Student: The target is an acyl carrier protein from Actinomycetes: MNVHQATALFRRVLENPEVTAESDFFDAGGDSLLATRVLSAVARDHGVELTFEDFLLAPTPATLAGAVSAGAVSGGAVSGGAVPTGAVSGGAVSAGAVSDGAVSGGPR

The starting antibody Fv, with heavy (HC) and light (LC) chains each numbered sequentially, is: VH: QVQLQESGPGLVKPSETLSLTCSISGVSIRLYVWSWIRQSPGKGLEWIGYIDVEGDAAYNPSLKSRLTISVDTSKNQFSLKITSVTAADTAVYYCASDTTVTEDDGGYWGQGTPVTVSS VL: EIVLTQSPATLSVSPGGRASLSCRASQSIQNSLSWYQQKPGQAPRLVIYGASNRATDISPRFSGSRSGTDFNLTISRMQSGDFAVYFCQQTNDDPYTFGQGTKLEIK

A model of the two together, with the target as the first chain:
Amino acid sequence: MNVHQATALFRRVLENPEVTAESDFFDAGGDSLLATRVLSAVARDHGVELTFEDFLLAPTPATLAGAVSAGAVSGGAVSGGAVPTGAVSGGAVSAGAVSDGAVSGGPR
Amino acid sequence: QVQLQESGPGLVKPSETLSLTCSISGVSIRLYVWSWIRQSPGKGLEWIGYIDVEGDAAYNPSLKSRLTISVDTSKNQFSLKITSVTAADTAVYYCASDTTVTEDDGGYWGQGTPVTVSS
Amino acid sequence: EIVLTQSPATLSVSPGGRASLSCRASQSIQNSLSWYQQKPGQAPRLVIYGASNRATDISPRFSGSRSGTDFNLTISRMQSGDFAVYFCQQTNDDPYTFGQGTKLEIK
């Protein structure tokens, strides 16, 4: 999914043609029901299953496109709650530095 | 009720510019990413490129140096230009929405318009 | 660029029969594969998107599946309106590409 597709998807689900790549889904009139429609469309079109929590961390078309592309690159095996444990900001966990339930690891 | 209609000259001379317009009705052009596709007996179906309403386009690399896709949101239209055409550009040209669908829409195509490149 | 290889080139099926059409991608495209039906003189019509999801108003007799880079379209209980040319398309990577088609004809 590219940013243009994600922006168009938000516009259709929200019925809001003024959405941009930086528009927050919820600020632009979204709710949890409409968010479910976005996540369902992503799963159907791209085979990437994002949780609602994943979407809350990526609530703009630009960030959603990034999250979907990251899931596609990892072969569709996105860790549920792609949350590095502890206080680390989300990041690539390709190294063994990610703690299971501990700090560090999953940055960015 | 969504309808896409291609329009433009059906005959273009070699070395000149092919110019087509897609008129969209029943939906705002802002709601989809839009594509041009062509079909010829020699190459089958070929994706030409897409554009969004912010004017960002992507082109098939085989044609990129000769292509311009543009959008006019005030007219609910987008267009295709191919410069320096040859007989290899003879095809039926389609405009279409992207295949990213919500539960109940998407995947719209025009009827197609034949273009012949001939002296 | 990603090559989509369709097989067979032509498939003959009796009315009421079952057809299975193949599309193989030259590299991973995830589920970003669509199937189109085209009848003479008409635009392609979307049948399947996301490898396995039926487009709007498409009969449940049409089914799509994926195994790795191998994709299949299955049509059960073939009706007269199902005899057409079928194309696969990938939209995972630019440039988007199509297969060369499978002609599904009456046996």

Tutor: Every structure and outcome here comes from computational prediction, with nothing measured in a lab.

Student: What does HC p.Leu31Phe + HC p.Glu103Asp do?

Tutor: HC Leu31, in CDR-H1, lies against target Arg11 and Arg12, with a backbone hydrogen bond to the latter. HC Glu103, in CDR-H3, only grazes target Arg37. The pair is predicted to strengthen binding and becomes the baseline. Phe31 keeps the old contacts and adds target Glu15 and Pro17, while Asp103 forms a salt bridge with Arg37. The pose shifts, giving HC Arg30 a hydrogen bond to the Pro17 backbone but costing LC Tyr49 its packing. The broader ring and the better-placed charge could each help.

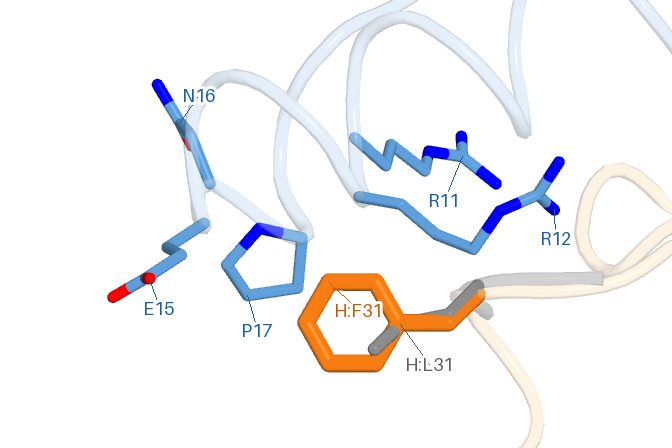
HC p.Leu31Phe beside target Arg11, Arg12, Glu15 and Pro17, with the old side chain gray, the new one orange and target residues blue. The close-ups each come from a single predicted structure, whose polar contacts are dashed; a bond that most other predictions lack is treated as absent in the text.

Student: How about LC p.Asn31Ser + LC p.Gly50Lys?

Tutor: LC Asn31, in CDR-L1, skims target Asp45 and Gly47, and LC Gly50, in CDR-L2, skims target Arg44 and Asp45. This variant is predicted to weaken binding sharply, and no reliable pose emerges. A long, positive lysine may be crowded or repelled beside Arg44, though the serine could also contribute.

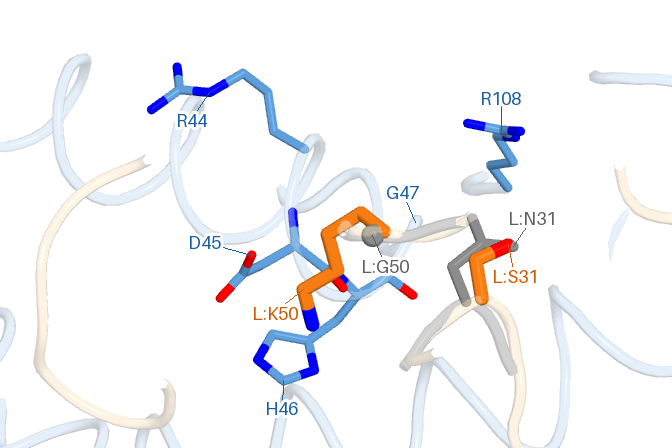
LC p.Asn31Ser + LC p.Gly50Lys overlaid on the baseline pose, near target Arg44, Asp45 and Gly47.

Student: And HC p.Asp98Leu + HC p.Thr100Lys?

Tutor: Both sit in CDR-H3, with Asp98 in faint contact with target Gln5 and Arg12, and Thr100 with target Asp45. Together they are predicted to impair binding severely, leaving no trustworthy arrangement to inspect. Removing an acid and adding a base makes the loop more positive, which may suit this arginine-rich surface poorly.

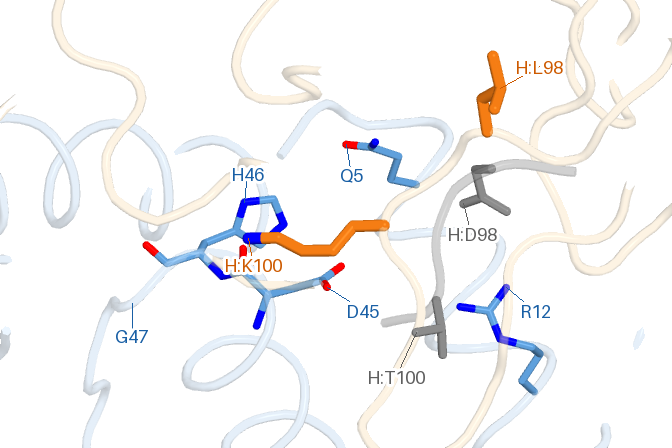
HC p.Asp98Leu + HC p.Thr100Lys overlaid on the baseline pose, near target Gln5, Arg12 and Asp45.

Student: What happens with HC p.Asp98Glu + LC p.Tyr49Arg?

Tutor: HC Asp98 again starts at the fringe of target Gln5 and Arg12, while the framework residue LC Tyr49 brushes target Arg44 and Asp45. The changes are predicted to weaken binding, so neither is kept. In a shifted pose, Glu98 only brushes Gln5. Arg49 forms a salt bridge with Asp45 but also presses against the like-charged Arg44, and that repulsion may outweigh the gain.

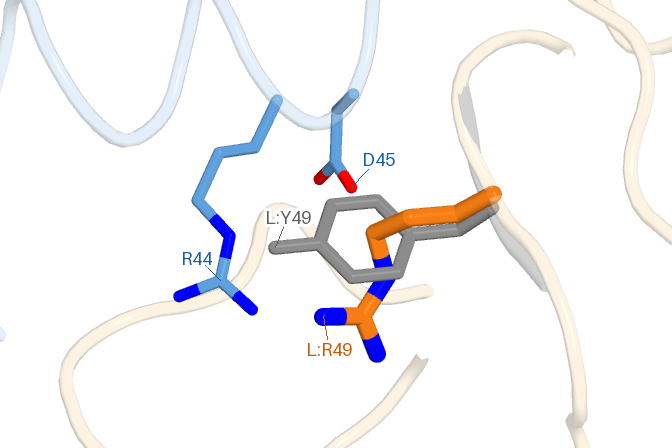
LC p.Tyr49Arg near target Arg44 and Asp45, with the old binder overlaid on the new pose.

Student: What about HC p.Val53Ala + LC p.Gly50Lys?

Tutor: HC Val53, in CDR-H2, grazes target Arg11, and LC Gly50 sits at the edge of target Arg44 and Asp45. The variant is predicted to weaken binding greatly, with no dependable pose. Lys50 has now fared badly with two different partners, making it the likelier cause, although it has not been tested alone.

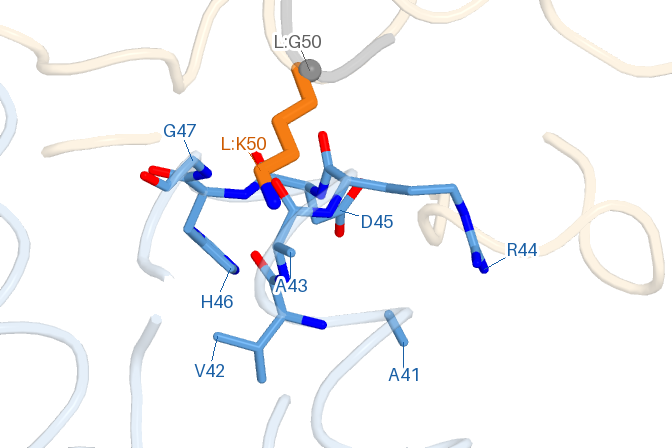
LC p.Gly50Lys overlaid on the baseline pose, near target Arg44 and Asp45.

Student: How does LC p.Asn31Phe + LC p.Tyr96Gln fare?

Tutor: LC Asn31 lightly touches target Asp45 and Gly47, and LC Tyr96, in CDR-L3, hydrogen-bonds to target Gln5. Predicted binding is essentially unchanged, and the baseline stays. Phe31 rests against target His46 and Gly47, but Gln96 loses the hydrogen bond. As the pose moves, HC Asp98 settles against Gln5 and LC Tyr49 against Asp45. The added packing may offset the lost bond.

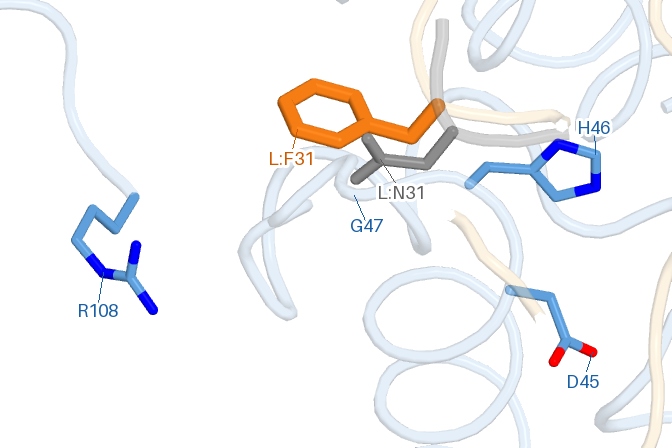
LC p.Asn31Phe beside target Asp45, His46 and Gly47.

Student: And HC p.Asp52Asn + LC p.Asp94Gly?

Tutor: HC Asp52, in CDR-H2, lies against target His4 and hydrogen-bonds to it. LC Asp94, in CDR-L3, has no consistent target contact. This combination is predicted to impair binding heavily, and the complex cannot be modelled with confidence. Asparagine is similar in size but uncharged, so it may be a poorer partner for histidine. Glycine could also loosen CDR-L3.

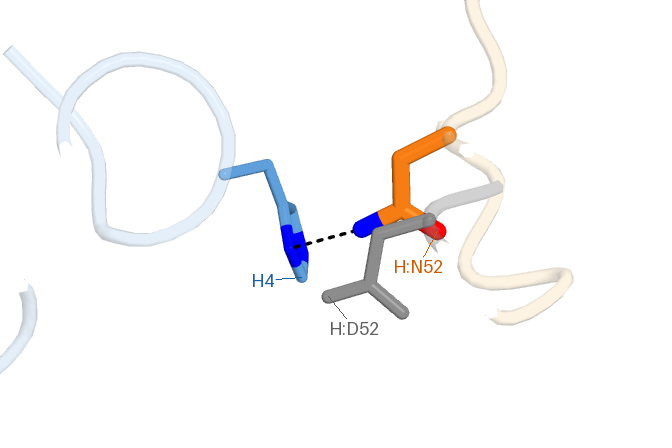
HC p.Asp52Asn beside target His4.

Student: What comes of HC p.Val101Pro + LC p.Asn53Gln?

Tutor: HC Val101, in CDR-H3, sits against target Leu9, and LC Asn53, in CDR-L2, hydrogen-bonds to the backbone of target Arg44. These changes are predicted to weaken binding drastically, and no convincing pose remains. Proline restricts the loop's shape, while the longer glutamine may overshoot that backbone. Either could be responsible.

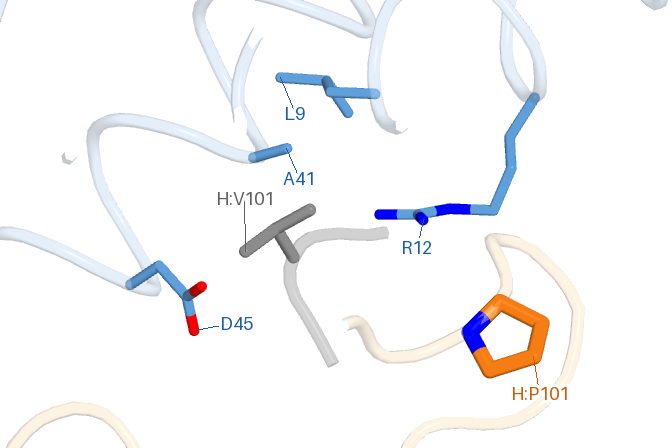
HC p.Val101Pro overlaid on the baseline pose, near target Leu9 and Asp45.

Student: How about HC p.Thr100Lys + LC p.Gly50Pro?

Tutor: HC Thr100 grazes target Asp45, and LC Gly50 grazes both that residue and target Arg44. The pair is predicted to impair binding substantially. In the altered pose, Lys100 still only skims Asp45, forming no salt bridge, while Pro50 packs against Arg44 and Asp45. These contacts do not explain the drop, but proline may strain a turn that needs glycine's flexibility.

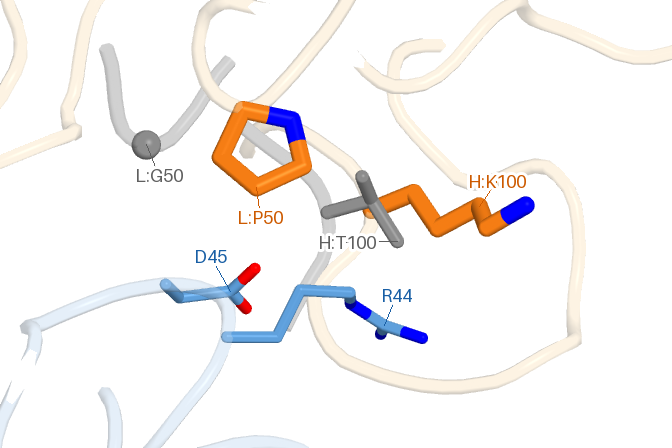
HC p.Thr100Lys + LC p.Gly50Pro near target Arg44 and Asp45.

Student: What does HC p.Arg30Gln + HC p.Phe31Glu do?

Tutor: HC Arg30, in CDR-H1, has a backbone hydrogen bond with target Arg11, despite their like charges, and both packs against target Pro17 and bonds to its backbone. HC Phe31 covers target Arg11, Arg12, Glu15 and Pro17. Replacing them is predicted to weaken binding greatly. The pose shifts, with Gln30 keeping only the Pro17 packing and Glu31 only the Arg12 contacts. HC Thr100 gains a hydrogen bond to target Asp45. Shape and hydrogen bonding seem to matter more in CDR-H1 than matching charge.

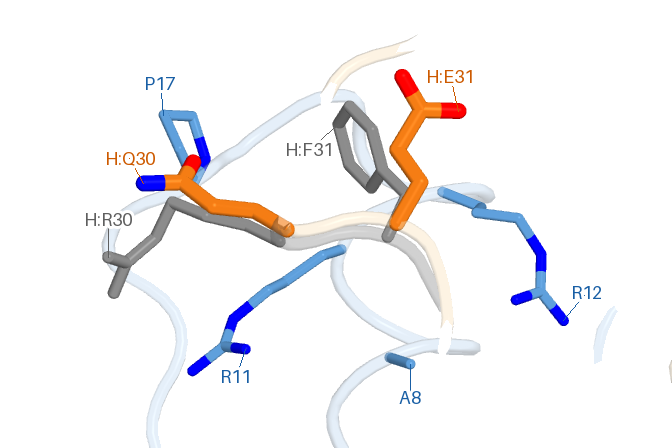
HC p.Arg30Gln + HC p.Phe31Glu near target Arg11, Arg12 and Pro17, with the old binder overlaid on the new pose.

Student: And HC p.Asp56Leu + HC p.Asp103Gln?

Tutor: HC Asp56, in CDR-H2, rests against target His4, and HC Asp103 makes the salt bridge with target Arg37. This variant is predicted to impair binding severely and yields no credible pose. Neutral glutamine cannot keep that bridge, and leucine removes an acid beside the histidine, so both losses may count.

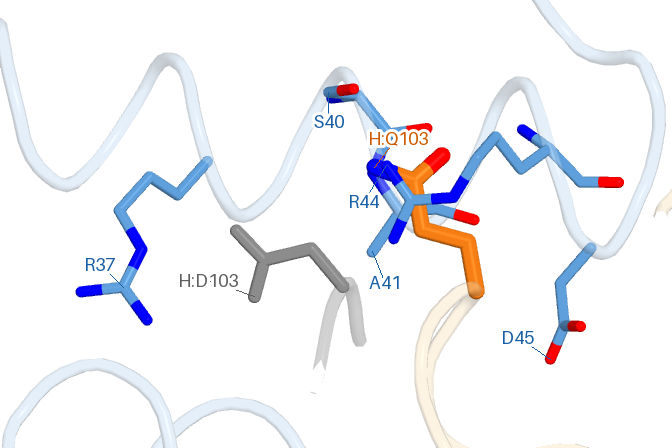
HC p.Asp103Gln overlaid on the baseline pose, near target Arg37.

Student: What about LC p.Ile29Val + LC p.Gln30Asn?

Tutor: Both are in CDR-L1, where Ile29 has no stable target contact and Gln30 leans on target Ala72. The changes are predicted to improve binding, and both join the baseline. Val29 still makes no steady contact, Asn30 only grazes Ala72, and the shifted pose brings HC Thr100 against target Asp45. The local contacts do not account for the gain; perhaps the shorter side chains let the antibody settle better.

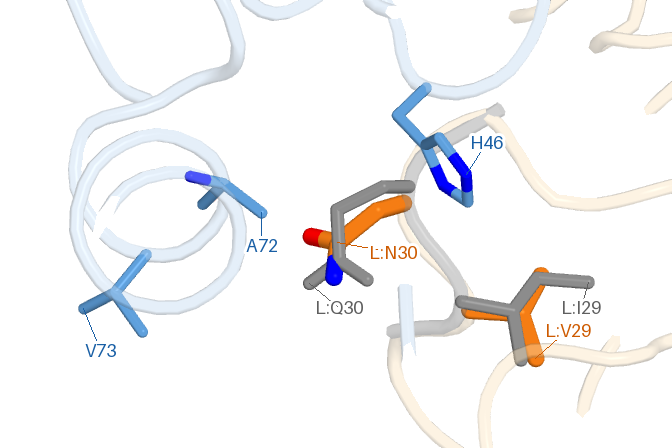
LC p.Ile29Val + LC p.Gln30Asn near target His46 and Ala72.

Student: How does HC p.Val101Pro + LC p.Gly50Pro fare?

Tutor: HC Val101 now has a backbone hydrogen bond with target Asp45, and LC Gly50 skims target Arg44 and Asp45. The two prolines are predicted to weaken binding sharply. Pro101 packs against Asp45, with its backbone bond moving to Arg44, and Pro50 packs against both. The rearrangement breaks the salt bridge between HC Asp103 and target Arg37, and removes the packing of HC Thr100 on Asp45 and LC Asn31 on target Gly47. Stiffening these loops probably displaces useful neighbors.

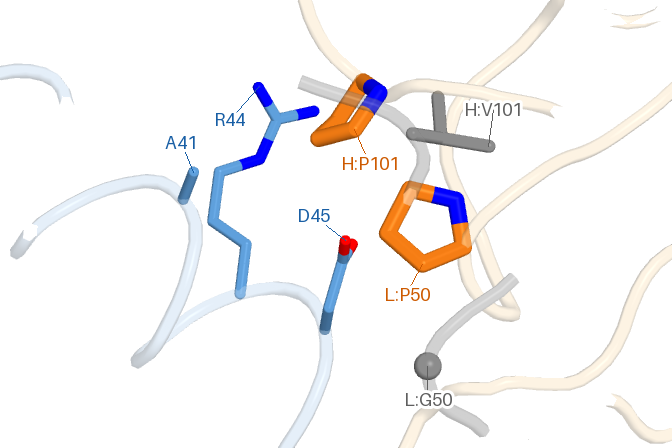
HC p.Val101Pro + LC p.Gly50Pro near target Arg44 and Asp45.

Student: What happens with HC p.Thr100Ile?

Tutor: HC Thr100 lies against target Asp45 and has a backbone hydrogen bond with target Arg12. On its own, this change is predicted to strengthen binding, so it is carried forward. The pose adjusts and the Arg12 bond disappears, but Ile100 packs against both Asp45 and target Gln5. Isoleucine keeps threonine's branching and adds nonpolar bulk, which probably fills this space better, without the charge of the earlier lysine.

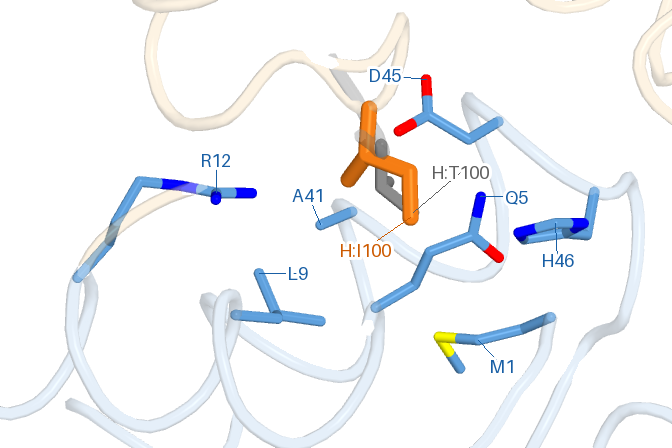
HC p.Thr100Ile among target Gln5, Arg12 and Asp45.

Student: And HC p.Thr102Val?

Tutor: HC Thr102, in CDR-H3, packs against target Leu9. Predicted binding stays about level, and the change is not adopted. Val102 only brushes target Leu9, Val13, Arg37 and Ala41. With the pose shifting, HC Asp98 gains a salt bridge to target Arg12, while HC Arg30 loses its packing on target Arg11 and LC Tyr96 its bond to target Gln5. These exchanges appear to cancel.

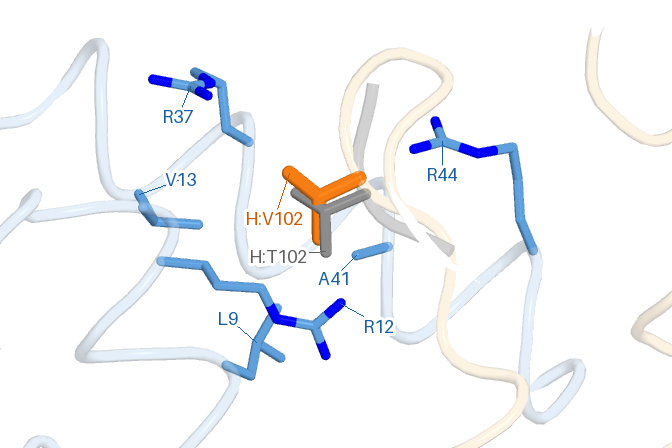
HC p.Thr102Val near target Leu9, Val13, Arg37 and Ala41.

Student: Which design comes out best overall?

Tutor: It carries HC p.Leu31Phe + HC p.Thr100Ile + HC p.Glu103Asp + LC p.Ile29Val + LC p.Gln30Asn. These are predicted to improve binding greatly over the start, with a confidently modelled interface. Its sequence is: VH: QVQLQESGPGLVKPSETLSLTCSISGVSIRFYVWSWIRQSPGKGLEWIGYIDVEGDAAYNPSLKSRLTISVDTSKNQFSLKITSVTAADTAVYYCASDTIVTDDDGGYWGQGTPVTVSS VL: EIVLTQSPATLSVSPGGRASLSCRASQSVNNSLSWYQQKPGQAPRLVIYGASNRATDISPRFSGSRSGTDFNLTISRMQSGDFAVYFCQQTNDDPYTFGQGTKLEIK

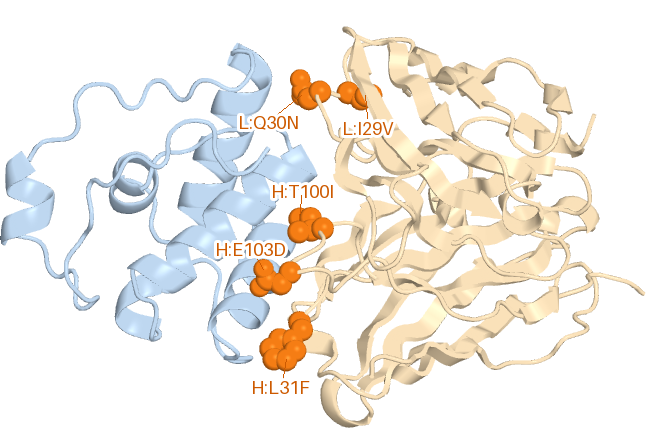
The whole final complex, with the target pale blue, the binder pale orange and side chains that differ from the start as orange spheres.

Student: So what does this target want from a binder?

Tutor: The predictions favor HC Arg30 and an aromatic HC Phe31 spread over target Arg11, Arg12 and Pro17. They favor acids at specific sites: HC Asp52 and Asp56 at target His4, HC Glu54 at target Arg11, and HC Asp103 at target Arg37. A branched, nonpolar residue suits HC position 100, between target Gln5 and Asp45. LC Tyr49 and Asn53 supply hydrogen bonds to target Arg44, and slightly shorter side chains suit LC positions 29 and 30.

They disfavor added positive charge at LC positions 49 and 50 or HC position 100, proline at HC position 101 or LC position 50, and loss of the interface aspartates. Only the Ile100 gain is isolated by a single change, so the other lessons are less certain.